Side-chain swaps in a minibinder for a PadR family regulator

The target is a PadR family transcriptional regulator from unclassified Nonlabens.

Target sequence: MSNNQLYRGSLTTIILRLLEQEGKMYGYEITQKVKEITGGRMDIKEGALYPSLHKLQTEGHLTVAAEKVENRIRKYYSLTPQGKKQTLTMLSELREYMENMQAITNPKLAF

Starting binder: MFEGYTPQEKADVLEAQRNYENLRAEFSNKQTLEILEDMIEQAEDMPKKRAFLISLYKKLKAQ

Co-folded model of the target and the binder:
């Protein structure tokens, strides 16, 4: 199992959490912030990032706005009200998953 | 196809090709076209990669 496969199930939660904290971000900012938080251990590739952003937008969790920045057009992503609610749900589910996996993979505490 | 490309430009195009193959395996043609539009927009500062992505978009749209 590659790291890309391991992270794929968590990527939507990561995107939602960052947008909930930061407000609006464009795609490159998202990848840079994850790299910063994880000390370089997570390098989200555009081939995983943009399909995830598209799914979240289609599902109604993100909205997209185009802005001119210098001589460039940037698409910024931000949470919809539905996306804010979904972020809380996904964070709760992720915390439960991590607690369960810690219990299962800790041979001393699994007694 | 890579005549005159820097090593970085070649790597970017090869990665774009792999990303496209993965999109075709996972998504419908319509969804793939929509995702390609996003990737094309983000590639404004990489003209070789952007041109390659546009060529993929046009080929898929013609199907």
């Amino acid at each position: 199992m590659s790291n890309n496969q391991l992270y794929r199930g968590s990527l939507t939660t990561i995107i939602l959490r960052l947008l909930e904290q930061e407000g609006k971000m464009y795609g490159y900012e998202i990848t840079q912030k994850v790299k910063e938080i994880t000390g370089g251990r997570m390098d989200i590739k555009e081939g995983a990032l943009y399909p995830s952003l598209h799914k979240l937008q289609t599902e109604g969790h993100l909205t997209v706005a185009a802005e001119k920045v210098e001589n460039r057009i940037r698409k910024y992503y931000s949470l919809t009200p539905q996306g804010k609610k979904q972020t809380l749900t996904m964070l709760s589910e992720l915390r439960e998953y991590m607690e369960n996996m810690q219990a299962i993979t800790n041979p001393k505490l699994a007694f | 196809m890579f005549e005159g490309y820097t090593p970085q430009e070649k790597a970017d195009v090869l990665e774009a090709q792999r990303n496209y193959e993965n999109l075709r395996a996972e998504f419908s043609n319509k969804q793939t076209l929509e995702i390609l539009e996003d990737m094309i927009e983000q590639a404004e500062d990489m003209p070789k990669k952007r041109a390659f992505l546009i060529s993929l978009y046009k080929k898929l749209k013609a199907q």

The structures and binding effects described here, however plausible, are computed rather than measured.

Q: What does swapping Q to F at binder position 42, in helix 2, do?

A: Predicted binding is greatly improved. The starting binder has no reliable placement, whereas this variant docks with F42 against target Y28, E46 and Y50. The ring probably anchors it among the tyrosines as polar glutamine cannot. This variant becomes the parent sequence.

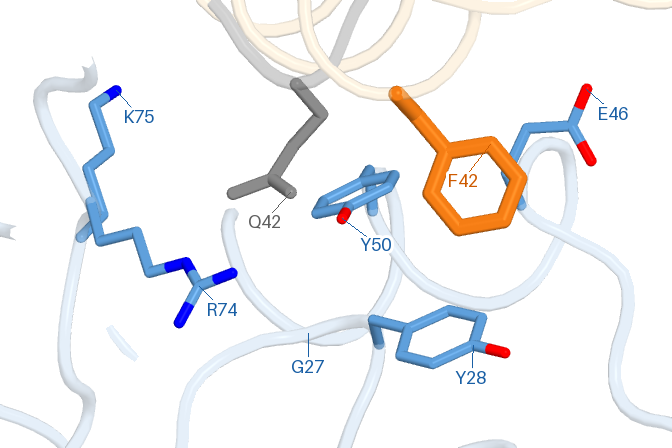
Q to F at position 42, with the old side chain gray, the new one orange and target residues, including Y28, E46 and Y50, blue. In every panel, a dashed line is a polar contact in that particular model; some don't hold up in repeat predictions, and the text doesn't count them.

Q: What follows from E to L at position 15, in helix 1?

A: Predicted binding is weaker, so the swap is dropped. E15 only grazes target K45, and leucine finds no lasting partner. A mild attraction to the lysine may be lost.

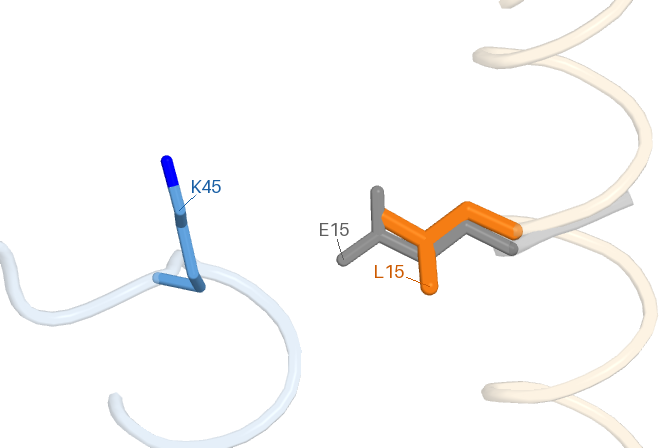
E to L at position 15, with target K45.

Q: How does E to K at loop position 3 fare with D to E at position 38, in helix 2?

A: The predicted effect is strongly negative, and neither swap is kept. Position 3 makes no stable contact either way. Like D38, E38 touches target Y50 and forms a salt bridge with K75; it stops packing against K75 but adds a hydrogen bond to Y77. These modest changes do not explain the loss.

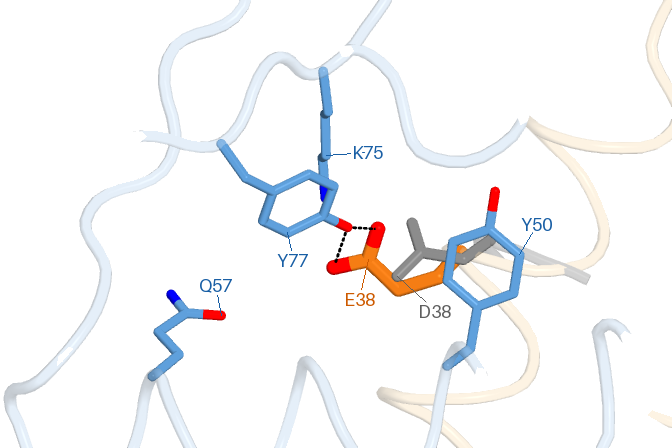
D to E at position 38, with target Y50, K75 and Y77.

Q: What about E to Y at position 26, in helix 1?

A: This is expected to reduce affinity sharply, and E26 stays. The glutamate forms salt bridges with target R8 and K55, while tyrosine holds on to nothing. This basic patch appears to call for a negative charge.

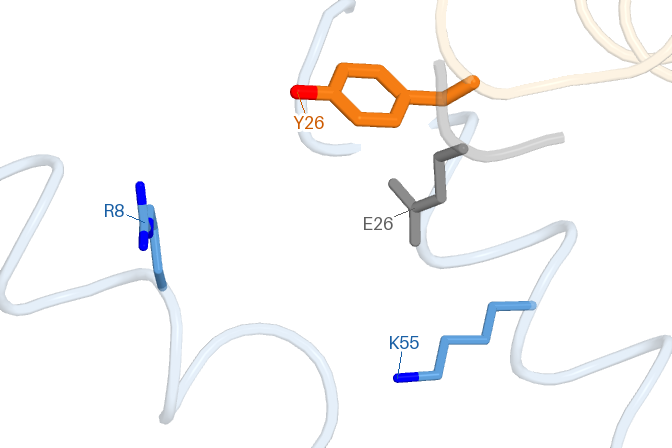
E to Y at position 26, with target R8 and K55.

Q: What happens with N to Y at position 19, in helix 1, plus I to L at position 35, in helix 2?

A: Predicted binding is essentially unchanged, and the parent sequence stands. Y19 keeps the asparagine's contact with target G47 and adds packing and a hydrogen bond to E46. L35 reaches only target Y50, where I35 also covers P51 and H54. Elsewhere, binder F42 gains target T31, but binder L23 and E34 lose their contacts and E15 nears the like-charged target E46. Gains and losses may cancel.

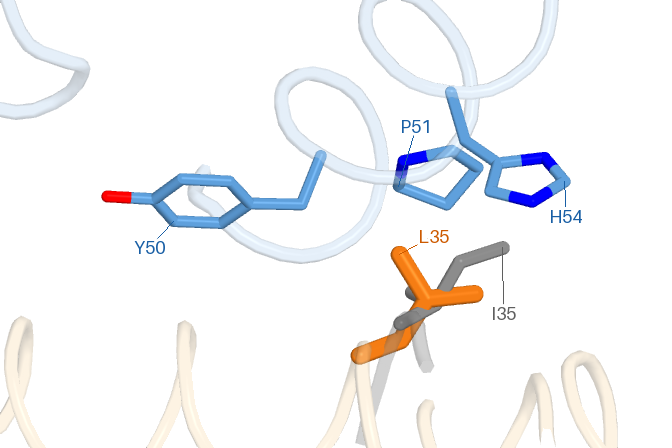
I to L at position 35, with target Y50, P51 and H54.

Q: And I to T at position 35?

A: Predicted binding is much weaker, so I35 is retained. The variant cannot be placed with confidence. Threonine is branched like isoleucine but smaller and polar, probably a poor cover for target Y50, P51 and H54.

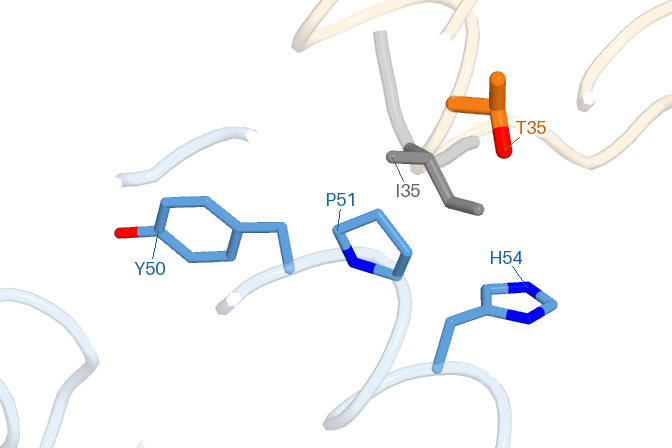
I to T at position 35, with the variant laid onto the earlier pose beside target Y50, P51 and H54.

Q: What comes of D to Y at position 38 together with E to W at loop position 44?

A: The pair is predicted to destabilize the complex severely and is discarded. No dependable docking remains. The swaps remove the acids that pair with target K75 and R72, respectively, and add bulky rings; either could be responsible.

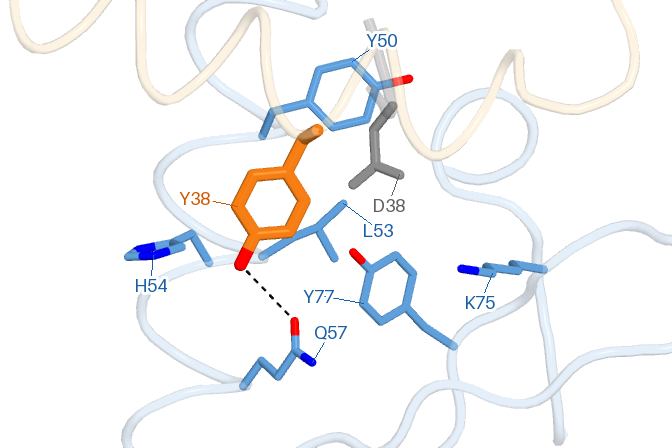
D to Y at position 38, with nearby target residues including Y50, K75 and Y77.

Q: How does Q to K at position 17, in helix 1, compare?

A: Predicted binding is about the same, and Q17 stays. Neither side chain engages the target consistently, which probably makes the added charge immaterial.

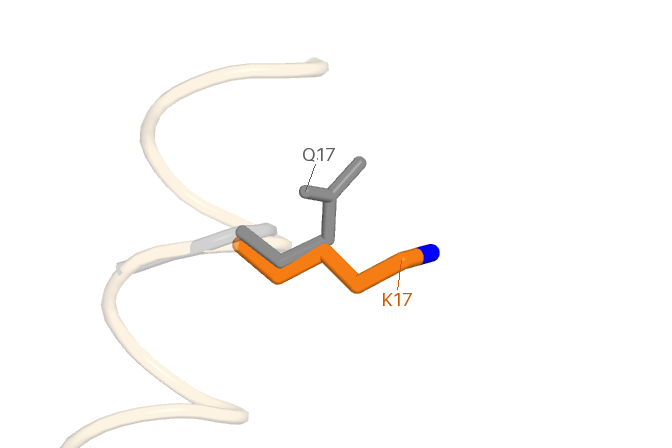
Q to K at position 17, with no target residue near enough to draw.

Q: What is the effect of F to M at loop position 27 with F to Y at position 42?

A: Predicted binding is greatly reduced, and both swaps are rejected. The binder shifts. M27 touches target Y50 and H54 as well as P51, the partner of F27. Y42 keeps target Y28, gains Y26 and hydrogen-bonds to R74, but leaves E46 and Y50. Binder E15 and N19 gain polar contacts, while E26 loses target K55, and Q31 and E34 lose target H54. The hydroxyl may favor a poorer placement, though its effect is not isolated.

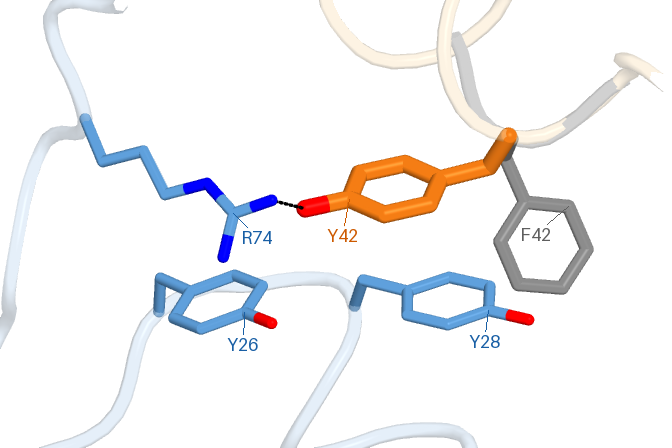
F to Y at position 42, with the old binder laid onto the new pose beside target Y26, Y28 and R74.

Q: What if the swaps are F to I at position 27 and F to M at position 42?

A: The predicted effect is strongly negative, so both phenylalanines remain. The binder's position becomes uncertain. Aliphatic side chains may not replace flat rings against target P51 and the Y28/Y50 patch, but the two swaps cannot be judged separately.

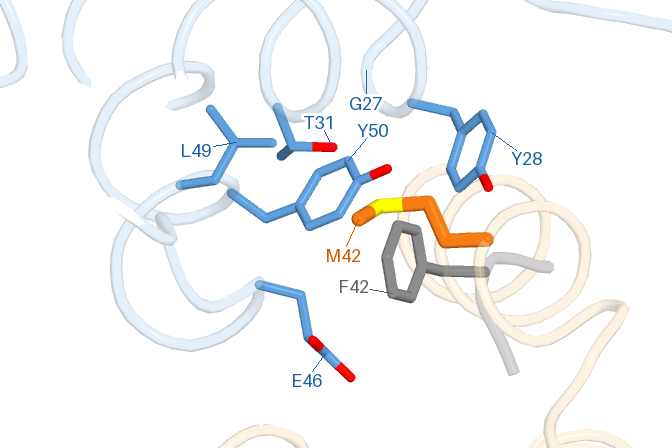
F to M at position 42, with target residues including Y28, E46 and Y50.

Q: What does D to G at position 38 do?

A: It is expected to enhance affinity, and the variant becomes the parent sequence. G38 gives up the salt bridge to target K75 and only brushes Y50. Binder E37 takes over that salt bridge, and E41 hydrogen-bonds to the K75 backbone, although E15 nears target E46. Removing the side chain may let the helix settle closer, consistent with the poor predictions for variants carrying E or Y here.

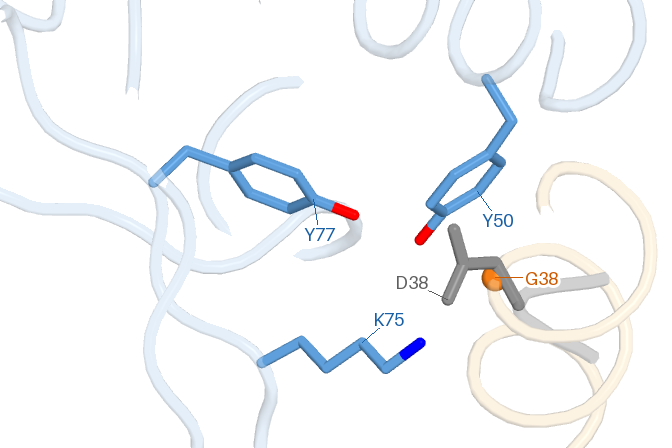
D to G at position 38, with target Y50, K75 and Y77.

Q: How does E to S at position 26 fare with M to G at position 39, in helix 2?

A: Predicted binding is far weaker, and neither is adopted. No trustworthy arrangement emerges. In the parent sequence, E26 only skims target K55, while M39 rests against Y50. Lost charge, lost packing or a helix loosened by another glycine could each contribute.

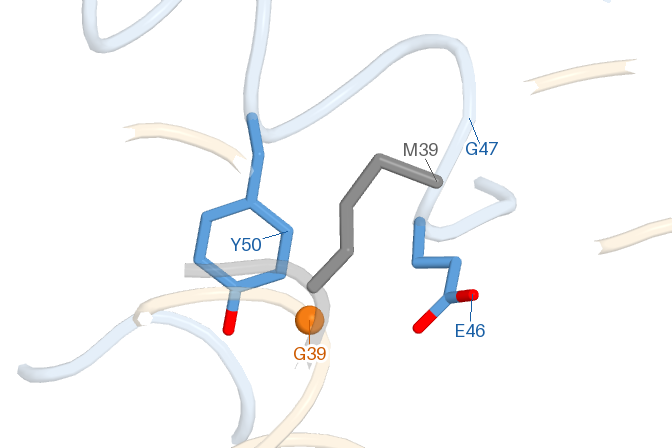
M to G at position 39, with target E46, G47 and Y50.

Q: What about S to T at loop position 28?

A: Predicted binding is effectively unchanged, and the parent sequence stands. Neither residue has a persistent target contact, so the extra methyl group seems to matter little.

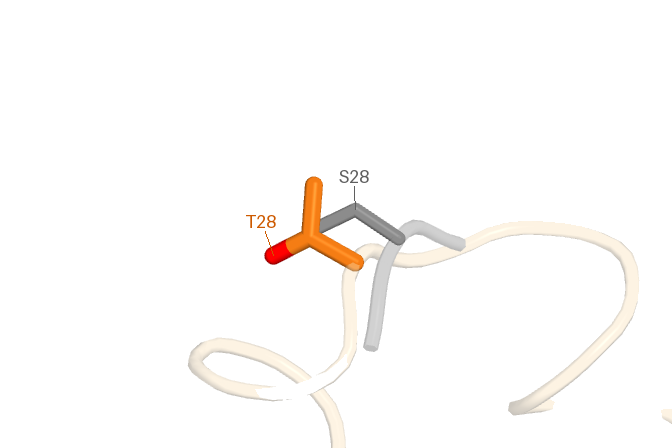
S to T at position 28, with no target residue near enough to draw.

Q: What follows from E to K at position 44?

A: Predicted binding is reduced, so E44 stays. The glutamate forms salt bridges with target R72 and R74; lysine merely lies against R72. Reversing the charge beside these arginines probably costs more than is gained as binder E15 ceases to crowd target E46.

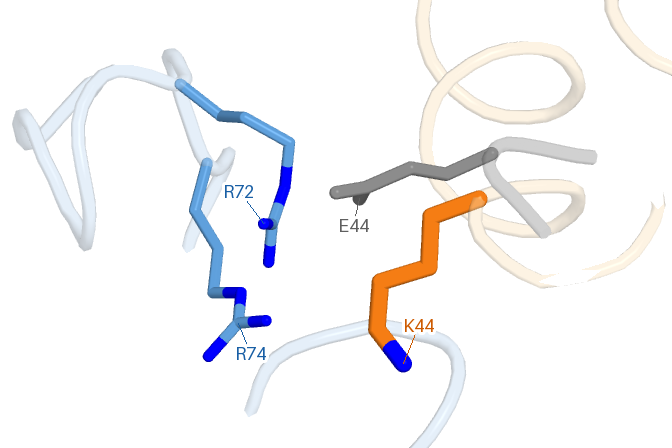
E to K at position 44, with target R72 and R74.

Q: What happens when S to T at position 28 accompanies M to F at position 39?

A: Predicted binding is stronger, and both swaps enter the parent sequence. T28 still has no regular partner. M39 touches only target Y50, whereas F39 spreads across E46, G47 and Y50. Since T28 alone is neutral, the gain likely comes from the ring filling the space over the target's glycine.

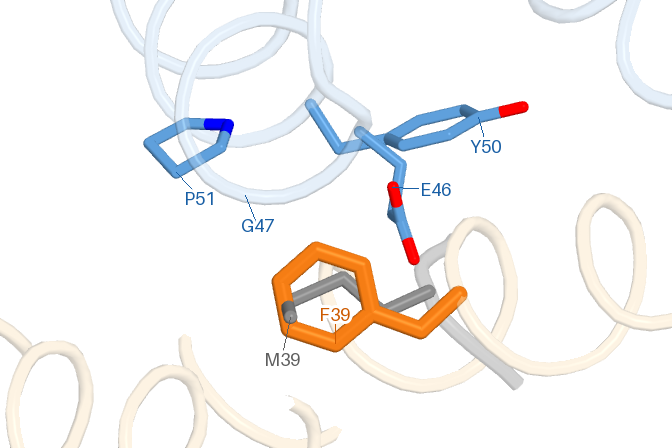
M to F at position 39, with target E46, G47, Y50 and P51.

Q: What comes of Q to K at position 31, in helix 2, with K to L at position 49, in helix 3?

A: Together they are expected to reduce affinity greatly, and are set aside. The docking becomes unreliable. In the parent sequence, Q31 lies against target H54 and K49 forms a salt bridge with target E46. Losing that bridge, or bringing a positive charge near target K55, could be the cause.

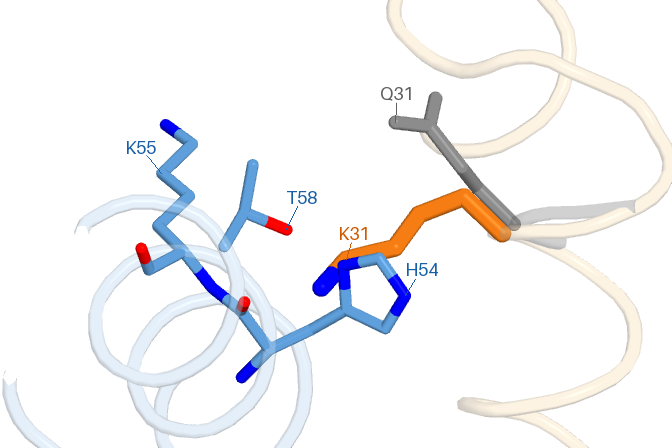
Q to K at position 31, with the variant laid onto the earlier pose beside target H54, K55 and T58.

Q: What does E to W at position 41, in helix 2, do?

A: The swap is predicted to destabilize the complex markedly, and E41 stays. No convincing placement is found. The glutamate lies along target R74, pairs with its charge and hydrogen-bonds to the K75 backbone, a role that bulky, uncharged tryptophan probably cannot fill.

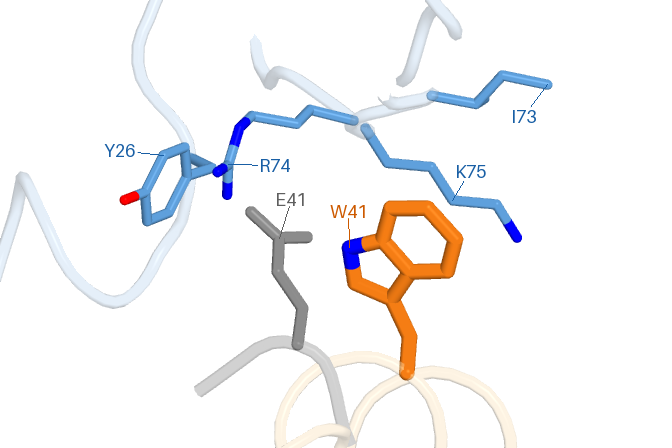
E to W at position 41, with target residues including R74 and K75.

The best design overall carries S to T at position 28, D to G at 38, M to F at 39 and Q to F at 42. Its modelled interface is confident, and its predicted binding is far stronger than that of the starting binder.

Final binder: MFEGYTPQEKADVLEAQRNYENLRAEFTNKQTLEILEGFIEFAEDMPKKRAFLISLYKKLKAQ

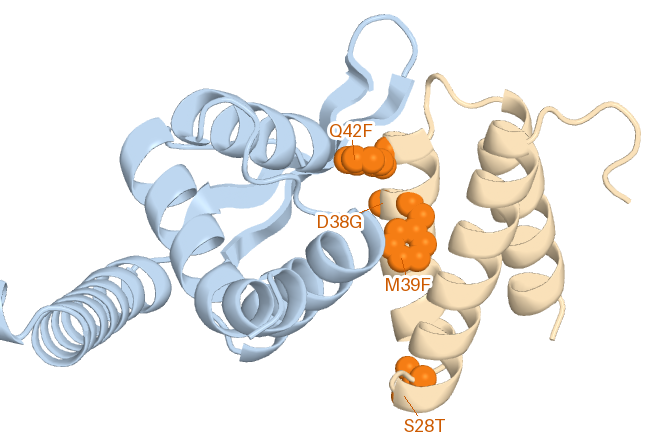
The final complex, with the target pale blue, the binder pale orange and side chains that differ from the start as orange spheres.

The predictions favor a nonpolar core centered on target Y50. Binder F42 and F39 supply flat rings to the surface formed by target Y28, T31, E46, G47 and Y50. Binder I35 covers target Y50, P51 and H54, with binder L23 and F27 also against P51, and Q31 and E34 at H54. Glycine suits binder position 38.

Around this core, they favor complementary charges: binder E37, E41 and E44 for target K75, R74 and R72, binder E26 for target K55, and probably binder K49 for target E46. They argue against a small polar residue at binder position 35, leucine at 15, rings at 26 or 41 and a positive charge at 44. Less certainly, since these swaps come in pairs, they discourage larger side chains at 38 and replacing F27 or F42.